The target was a DUF2185 domain-containing protein from Pseudomonadota.

Target sequence: MNPWPFSDPPNIAVIANKNFFTGDNWIAYVSHDEDDGGWQFHGPESNPSESDMVLVSLASIAEHDPNVCALADLPLGWRAWRDTKESIWQRAPA

Starting nanobody (VHH) binder, numbered sequentially: QVQLQESGGGLVQAGGSLRLSCAASGSISIDYSMGWYRQAPGKQREFVAISGLDRRRVAGSVKGRFTISRDNAKNTVYLQMNSLEPEDTAVYYCNVFYDDEDYWGQGTQVTVSA

Predicted complex (target, then binder):
């Protein structure tokens, strides 16, 4: 078991999508928001439905897709994206 | 596994207020998402509000009028609905997302008369 890589506690609530857990979507876009310090995880869809939104723990995201842990040092006000589930994360200021 | 019981619905005049409650029971940990959805006759179920442990969101159409809160000791989520409008008339459903599954309550009717 690897040590917890985020500075945030594992049990903080993050914005995510039910389809990461119950469907075939992957986490394609991540933001680390400067305004509230929170994290958002989104799929590849341009216009996600609010009905698919959930608030889950950061630990749940990391367990579901351990490659998200590569973003543990993503600064506040930054975003990351990838074209496929197997692609390396790209990063930029939001 | 997880059972949900809604209460607090009813008939209210436009401009009025209601508070809905939803208690979760069964095998469940604190790390779950609880929320409210609604369905008016002939329409699709739509998102109203959601709460995680330390964060919450409401649908844009009810922002400023509806507030979600939760009492983790009682595994209960509340929806405070203020400034109600006839368009808010619907069956309101509690939802818990836990262990990669959705759990739904039976629904509670809210009717807002003009």
């Amino acid at each position: 078991m690897n040590p917890w890589p985020f500075s945030d506690p594992p049990n903080i609530a993050v914005i995510a999508n039910k389809n990461f857990f119950t469907g075939d979507n992957w986490i394609a876009y991540v933001s680390h928001d400067e305004d509230d310090g929170g994290w958002q995880f989104h799929g590849p869809e341009s216009n996600p439905s609010e009905s698919d939104m959930v608030l889950v723990s950061l630990a749940s995201i990391a367990e579901h897709d351990p490659n998200v842990c590569a973003l543990a040092d993503l600064p506040l006000g930054w975003r990351a994206w990838r074209d496929t589930k197997e692609s390396i994360w790209q990063r930029a200021p939001a | 596994q997880v059972q949900l019981q809604e209460s607090g619905g009813g008939l209210v005049q436009a401009g009025g207020s209601l508070r809905l409650s939803c208690a979760a029971s069964g095998s469940i940990s604190i790390d779950y998402s609880m929320g409210w959805y609604r369905q008016a006759p002939g329409k699709q179920r739509e998102f109203v509000a959601i709460s995680g442990l330390d964060r919450r969101r409401v649908a844009g159409s009810v922002k400023g009028r509806f507030t979600i809160s939760r009492d983790n000791a009682k595994n209960t989520v509340y929806l405070q609905m203020n400034s109600l409008e006839p368009e808010d008339t619907a069956v309101y459903y509690c939802n818990v997302f836990y262990d990669d599954e959705d759990y739904w309550g039976q629904g509670t009717q809210v009717t807002v008369s003009a």

All structures and outcomes described here were computational predictions, and none was tested by experiment.

## Variant 1: R55Y/F97W

In the binder's CDR2, R55 formed a salt bridge with target D36, hydrogen-bonded to the W39 backbone and lay against A13, I15 and L55. In CDR3, F97 contacted target K18, F21, V54 and V56. With R55Y/F97W, the binder was predicted to bind far less tightly than the starting design. No reliable complex emerged. Losing the arginine's polar anchoring may have contributed, but the changes were not separated.

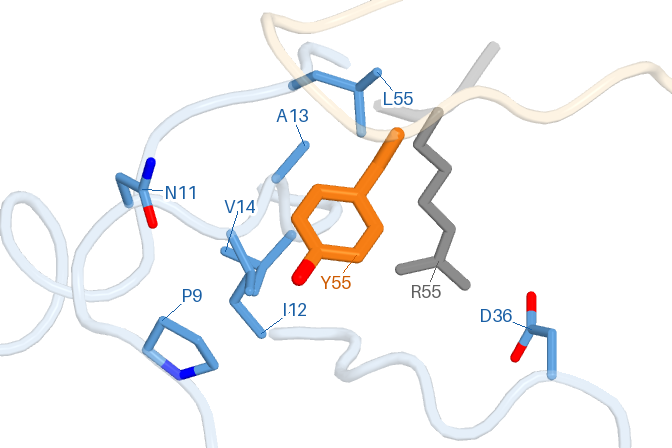
Binder R55Y near target A13, D36 and L55, with the old side chain gray, the new one orange and target residues blue. Here and below, any dashes link polar atoms that lie close in one sampled model; a bond that most other predictions lack is treated as absent in the text.

## Variant 2: D31Y/D102R

Binder D31 (CDR1) grazed target S57, while D102 (CDR3) formed a salt bridge with target K18. Carrying D31Y/D102R, the binder was predicted to bind far worse than the starting design. Its placement became uncertain. An arginine facing the lysine would turn attraction into repulsion, a plausible cause, although D31Y may also have mattered.

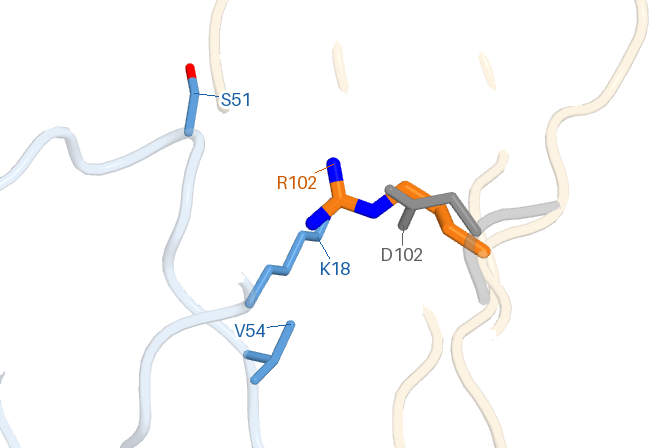
Binder D102R, overlaid on the earlier pose, near target K18, S51 and V54.

## Variant 3: I50Y/F97Y

Binder I50 (CDR2) rested on the target strand at M53, V54 and L55, and binder F97 met target K18, F21, V54 and V56. After I50Y/F97Y, the complex was expected to form far less readily. No dependable binding mode was found. Both changes brought hydroxyl groups to largely nonpolar surfaces, where burial is costly, and position 50 may also have lacked room for a ring.

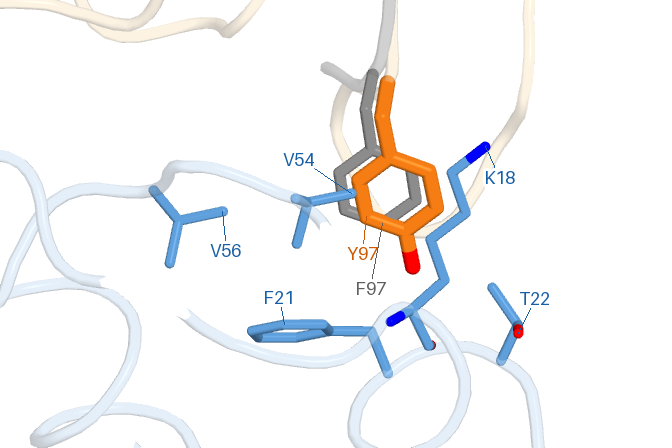
Binder F97Y, overlaid on the earlier pose, near target K18, F21, V54 and V56.

## Variant 4: L53E/F97W

Binder L53 (CDR2) only brushed target N11 and A13, whereas F97 sat among target K18, F21, V54 and V56. Our model suggested that L53E/F97W enhanced recognition of the target, and this variant became the running best.

Binder E53 stayed peripheral. W97 kept target K18, F21 and V54 and reached T22 in place of V56, while binder Y37 lost its hydrogen bond to the target S51 backbone. The larger ring may have covered this patch better, though a contribution from L53E could not be excluded.

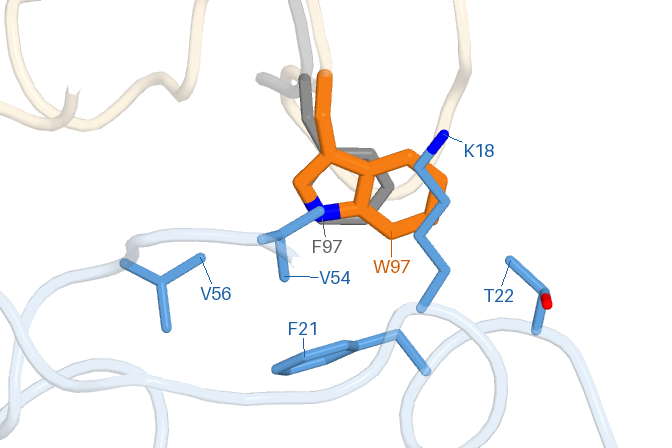
Binder F97W near target K18, F21, T22, V54 and V56.

## Variant 5: S33D/G52L/W97R/D100G

Binder S33 (CDR1) touched target V54 and L55 and hydrogen-bonded to the L55 backbone, and G52 (CDR2) skimmed target L55. In CDR3, W97 covered target K18, F21, T22 and V54, and D100 met F21. With S33D/G52L/W97R/D100G, the binder was predicted to bind far less tightly than the running best. It could not be placed reliably. Among several possible causes, W97R replaced a broad aromatic surface with a positive charge beside target K18.

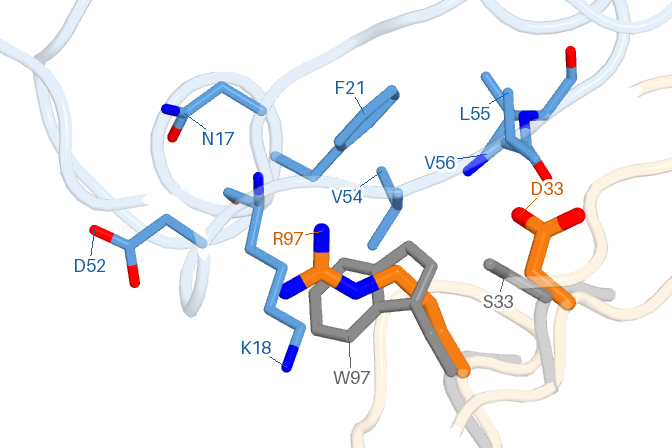
Binder W97R/S33D, overlaid on the earlier pose, near target K18, F21, V54 and L55.

## Variant 6: G52R/R55Y

Binder G52 made only marginal contact with target L55. R55 paired with target D36, hydrogen-bonded to the A13 and W39 backbones and lay against A13, I15 and L55. Carrying G52R/R55Y, the binder was predicted to bind about as well as the running best, which was retained.

R52 stretched across target A13, L55, V56 and S57, while Y55 kept only its packing against A13 and L55. Elsewhere, binder N95 gained a hydrogen bond to target K18, and binder D31 lost its bonds to target S57. Gains at position 52 may have offset losses at 55.

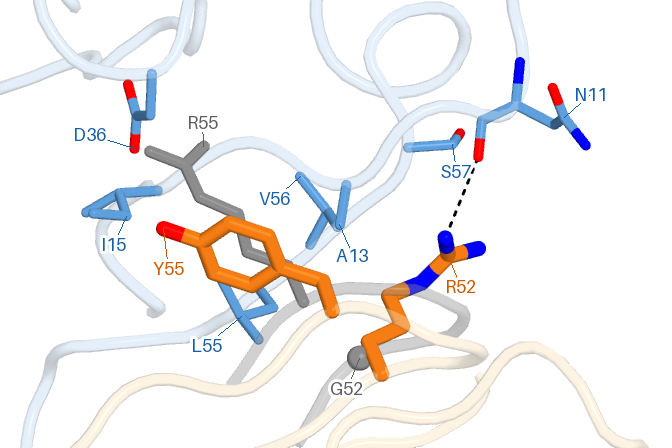
Binder G52R/R55Y near target A13, D36, L55, V56 and S57.

## Variant 7: M34L/G52R

Binder M34 (CDR1) had no persistent target contact, and G52 scarcely reached target L55. After M34L/G52R, the complex was expected to form more readily, and both changes joined L53E/F97W in the running best.

R52 again spanned target A13, L55, V56 and S57, this time with R55 preserved. Binder Y37 gained hydrogen bonds to target K18 and the S51 backbone, although binder D31 lost those to target S57. The long side chain probably filled space that glycine had left empty, but an indirect effect of M34L remained possible.

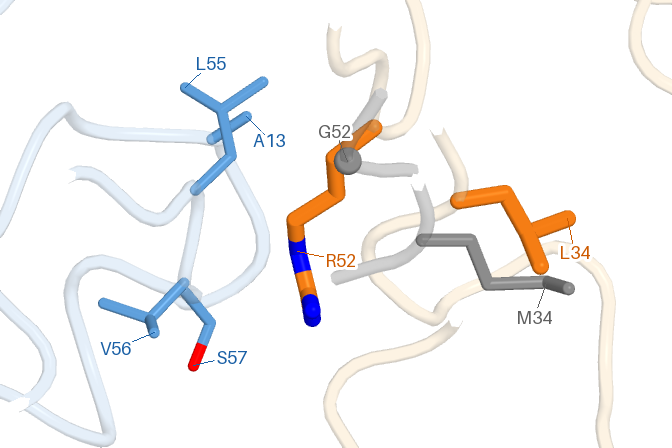
Binder M34L/G52R, shown with target A13, L55, V56 and S57.

## Variant 8: S51A/R52P/R55Q/D102N

Binder S51 (CDR2) grazed target L55, and R52 covered target A13 and L55 through S57. Binder R55 and D102 formed salt bridges with target D36 and K18, respectively. Our model suggested that S51A/R52P/R55Q/D102N greatly hindered recognition. No trustworthy complex was obtained. Neutralizing both charged partners and removing the reach of R52 probably weakened several parts of the interface at once.

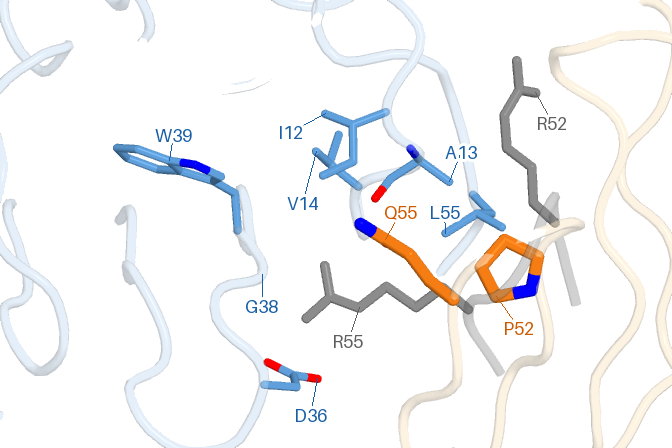
Binder R52P/R55Q near target A13, D36, W39 and L55.

## Variant 9: D54E/R55Y

Binder D54 (CDR2) had no lasting target contact, whereas R55 engaged target D36, the A13 and W39 backbones, I15, G38 and L55. With D54E/R55Y, the binder was predicted to bind less tightly. E54 made no stable contact either, and Y55 met only target A13 and L55. Hydrogen bonds elsewhere were both gained and lost. The likeliest cost was that tyrosine replaced none of the arginine's polar contacts here.

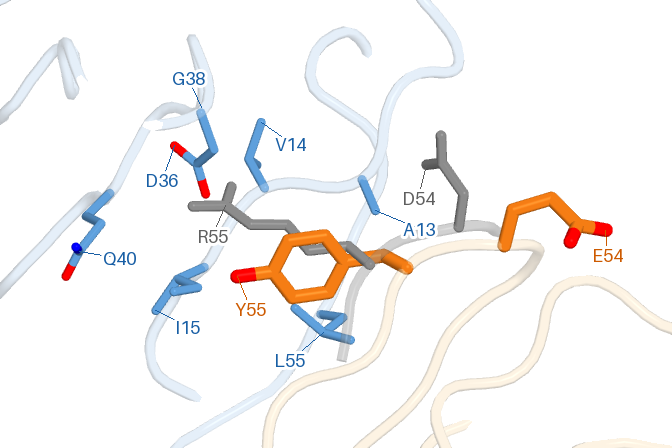
Binder D54E/R55Y, shown with target A13, I15, D36 and L55.

## Variant 10: S33N/R56T/V58Y/D100G

Binder S33 rested against target L55. Binder R56 and V58 (CDR2) lightly touched target L55 and E50, respectively, and D100 brushed target F21 and T22. Carrying S33N/R56T/V58Y/D100G, the binder was predicted to bind far worse than the running best.

N33 met target V54 and hydrogen-bonded to the L55 backbone, while the other new residues made little or no contact. Binder Y37 lost its bonds to target K18 and S51, and R52 lost target A13. These modest shifts did not readily explain so large a decline.

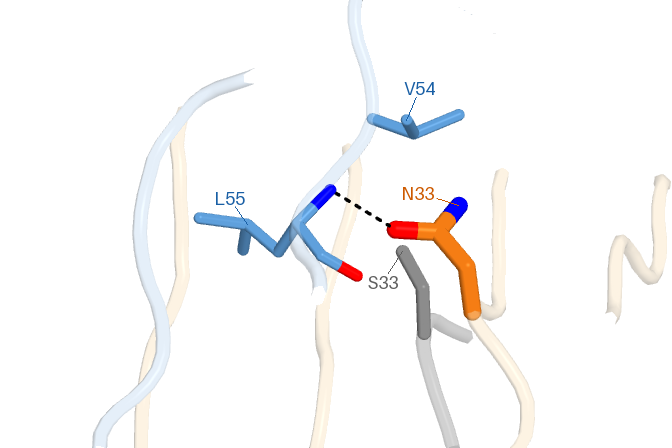
Binder S33N near target V54 and L55.

## Variant 11: W97Q/D100L

Binder W97 lay against target K18, T22 and V54, and D100 skimmed target F21 and T22. After W97Q/D100L, the complex was expected to form far less readily. The binding geometry was unresolved. A smaller, polar glutamine probably could not replace the tryptophan's flat hydrophobic face, although its effect was not separated from that of D100L.

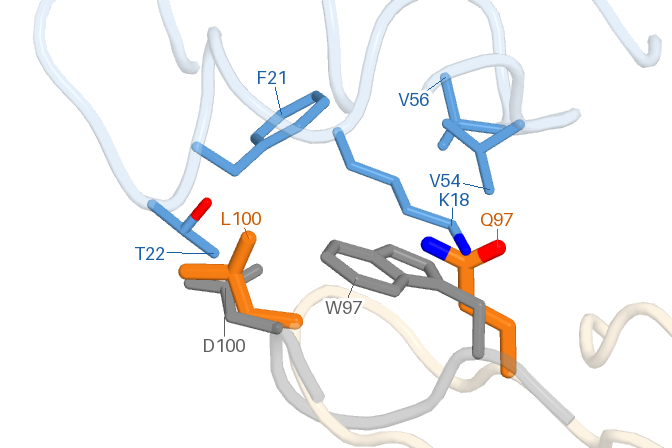
Binder W97Q/D100L, overlaid on the earlier pose, near target K18, F21, T22 and V54.

## Variant 12: R55V/D100I

Binder R55 linked target D36 with the A13 and W39 backbones and touched I15, G38 and L55, while D100 sat at the edge of target F21 and T22. Our model suggested that R55V/D100I hindered recognition. V55 reached only target A13, I100 made no persistent contact, and binder R57 lost target M53. Valine, short and nonpolar, presumably left the region around D36 without a partner at this position.

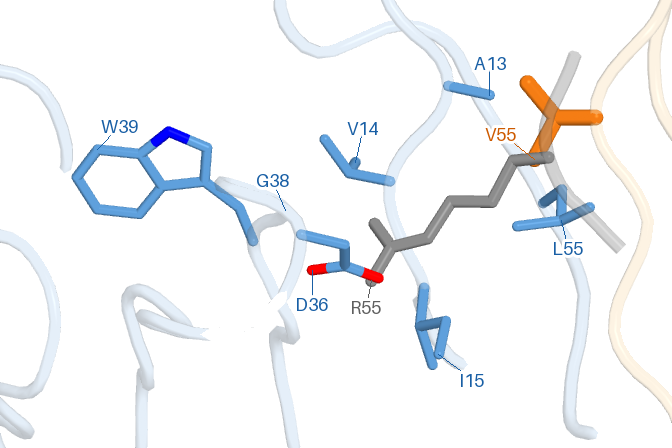
Binder R55V near target A13, I15, D36 and W39.

## Variant 13: I50F/D100E

Binder I50 contacted target M53, V54 and L55, and D100 grazed target F21 and T22. With I50F/D100E, the binder was predicted to bind far less tightly.

F50 gained target I15 but lost V54, and E100 met target F21. Binder R55 lost its hydrogen bond to the target A13 backbone, and Y37 traded its bonds to target K18 and S51 for the M53 backbone. Together with variant 3, this suggested that a ring at position 50 disturbed the fit against the strand, though neither variant isolated that change.

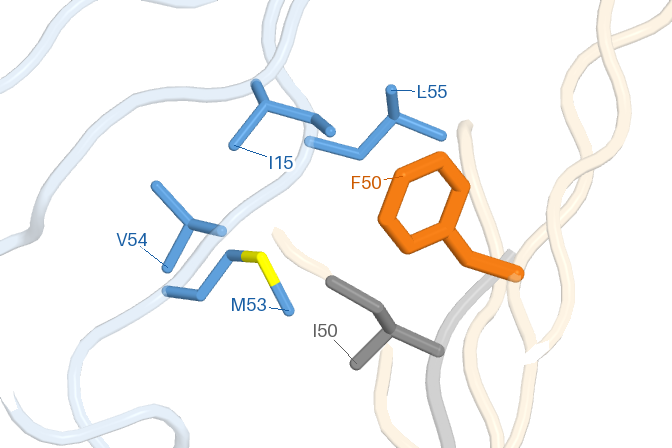
Binder I50F near target I15, M53, V54 and L55.

## Variant 14: R55L/W97E

Binder R55 held target D36 and the A13 and W39 backbones, and W97 covered target K18, T22 and V54. Carrying R55L/W97E, the binder was predicted to bind far worse than the running best. No credible arrangement emerged. Glutamate could in principle have paired with target K18, but that apparently did not compensate for losing both an aromatic surface and a polar anchor.

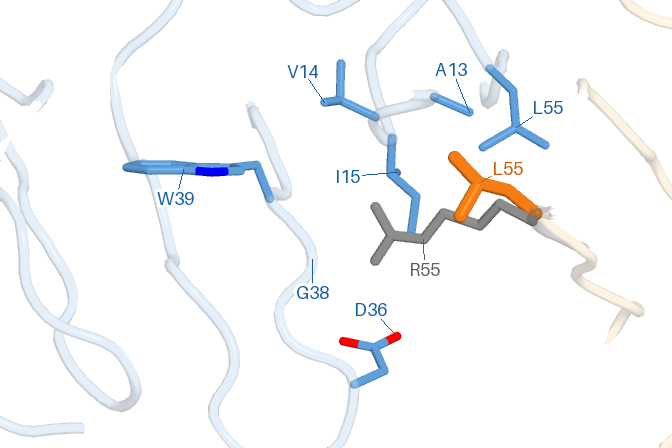
Binder R55L, overlaid on the earlier pose, near target A13, D36, W39 and L55.

## Variant 15: S33W/V58R/A59N/W97V

Binder S33 sat against target L55, V58 and A59 (CDR2) brushed target E50, and W97 contacted target K18, T22 and V54. After S33W/V58R/A59N/W97V, the complex was expected to form far less readily. The binder's position was uncertain. Tryptophan at 33 may have crowded the target strand, while valine at 97 may have left its patch underfilled.

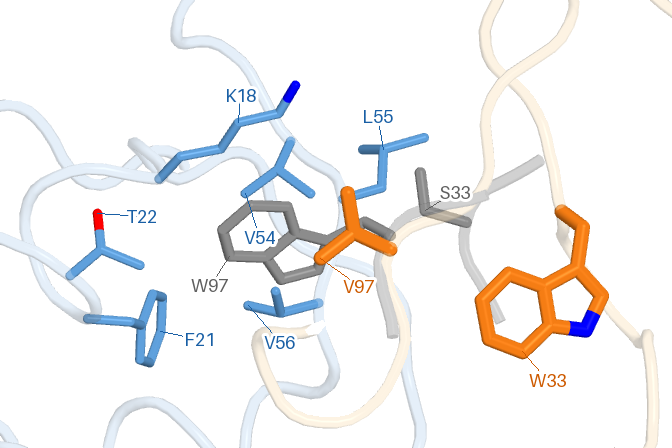
Binder S33W/W97V, overlaid on the earlier pose, near target K18, F21, V54 and L55.

## Variant 16: R52I/R57A

Binder R52 spanned target A13, L55, V56 and S57. Binder R57 (CDR2) touched target I15 and M53 and formed a salt bridge with D36. Our model suggested that R52I/R57A strongly hindered recognition. No reliable structure showed the new contacts. The shorter side chains probably sacrificed reach across the target strands, along with charge pairing at D36.

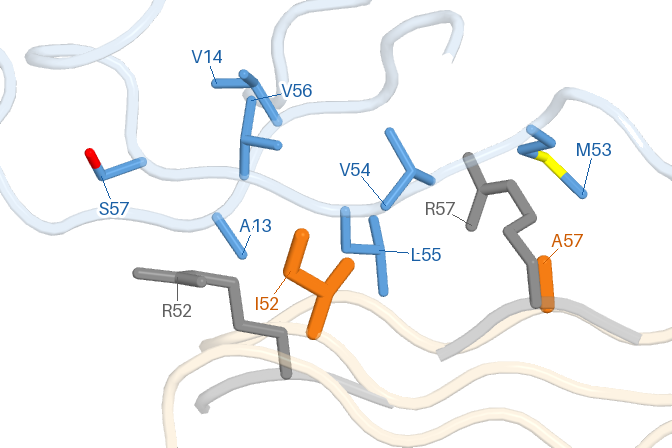
Binder R52I/R57A, overlaid on the earlier pose, near target A13, M53, L55 and S57.

## Variant 17: E53N/R55Y/R56T/D100P

Binder E53 grazed target N11, R56 grazed target L55, and D100 brushed target F21 and T22. R55 engaged target D36, the A13 and W39 backbones, I15, G38 and L55. With E53N/R55Y/R56T/D100P, the binder was predicted to bind more tightly and became the running best.

Y55 lay against target A13 and L55 and, unlike in variants 6 and 9, hydrogen-bonded to D36. N53 stayed peripheral, and T56 and P100 made no stable contact. Binder S33 regained target V54 and its bond to the L55 backbone, while Y37 lost its bonds to target K18 and S51. Reaching D36 may have made tyrosine acceptable, and proline may have stiffened CDR3, but no single change could be credited.

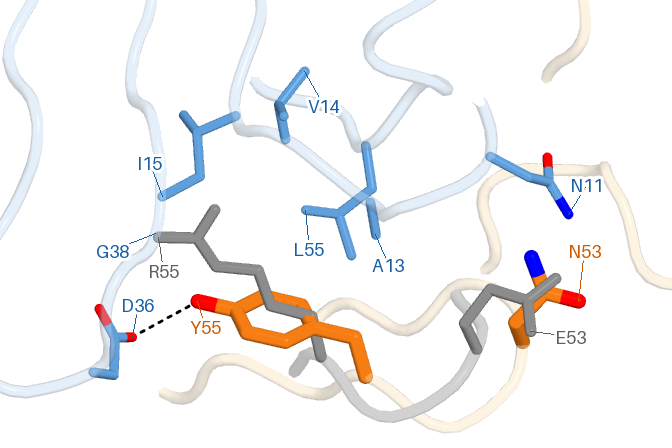
Binder E53N/R55Y near target N11, A13, D36 and L55.

## Overall best design

Variant 17 was the best design and was predicted to bind far better than the start, from which it differed by M34L/G52R/L53N/R55Y/R56T/F97W/D100P.

Final sequence: QVQLQESGGGLVQAGGSLRLSCAASGSISIDYSLGWYRQAPGKQREFVAISRNDYTRVAGSVKGRFTISRDNAKNTVYLQMNSLEPEDTAVYYCNVWYDPEDYWGQGTQVTVSA

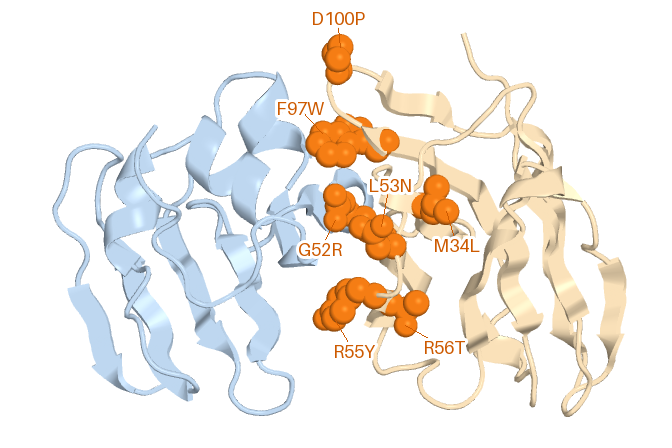
The whole final complex, with the target pale blue, the binder pale orange and side chains that differ from the start as orange spheres.

## What the predictions favored

Along the target strand from M53 to S57, the predictions favored a small serine at binder position 33, bonded to the target L55 backbone, an aliphatic isoleucine at 50 and a long arginine at 52, which also reached target N11 and A13. Binder framework residues Y37, R45, F47 and W104 covered the adjoining target E50 and S51.

Around target K18, F21 and V54, they favored a large hydrophobic ring at binder position 97, tryptophan in the best design, with D102 and N95 as polar partners for the lysine. At binder position 55, they favored a side chain able to lie against target A13 and L55 while making a polar contact with D36. Arginine did so consistently, and tyrosine only in one sequence context.

The predictions argued against rings at binder position 50, against small, polar or charged replacements at 97, against removing the negative charge at 102, and against enlarging S33 or shortening R52 or R57. Because every variant combined changes, these preferences remained inferences.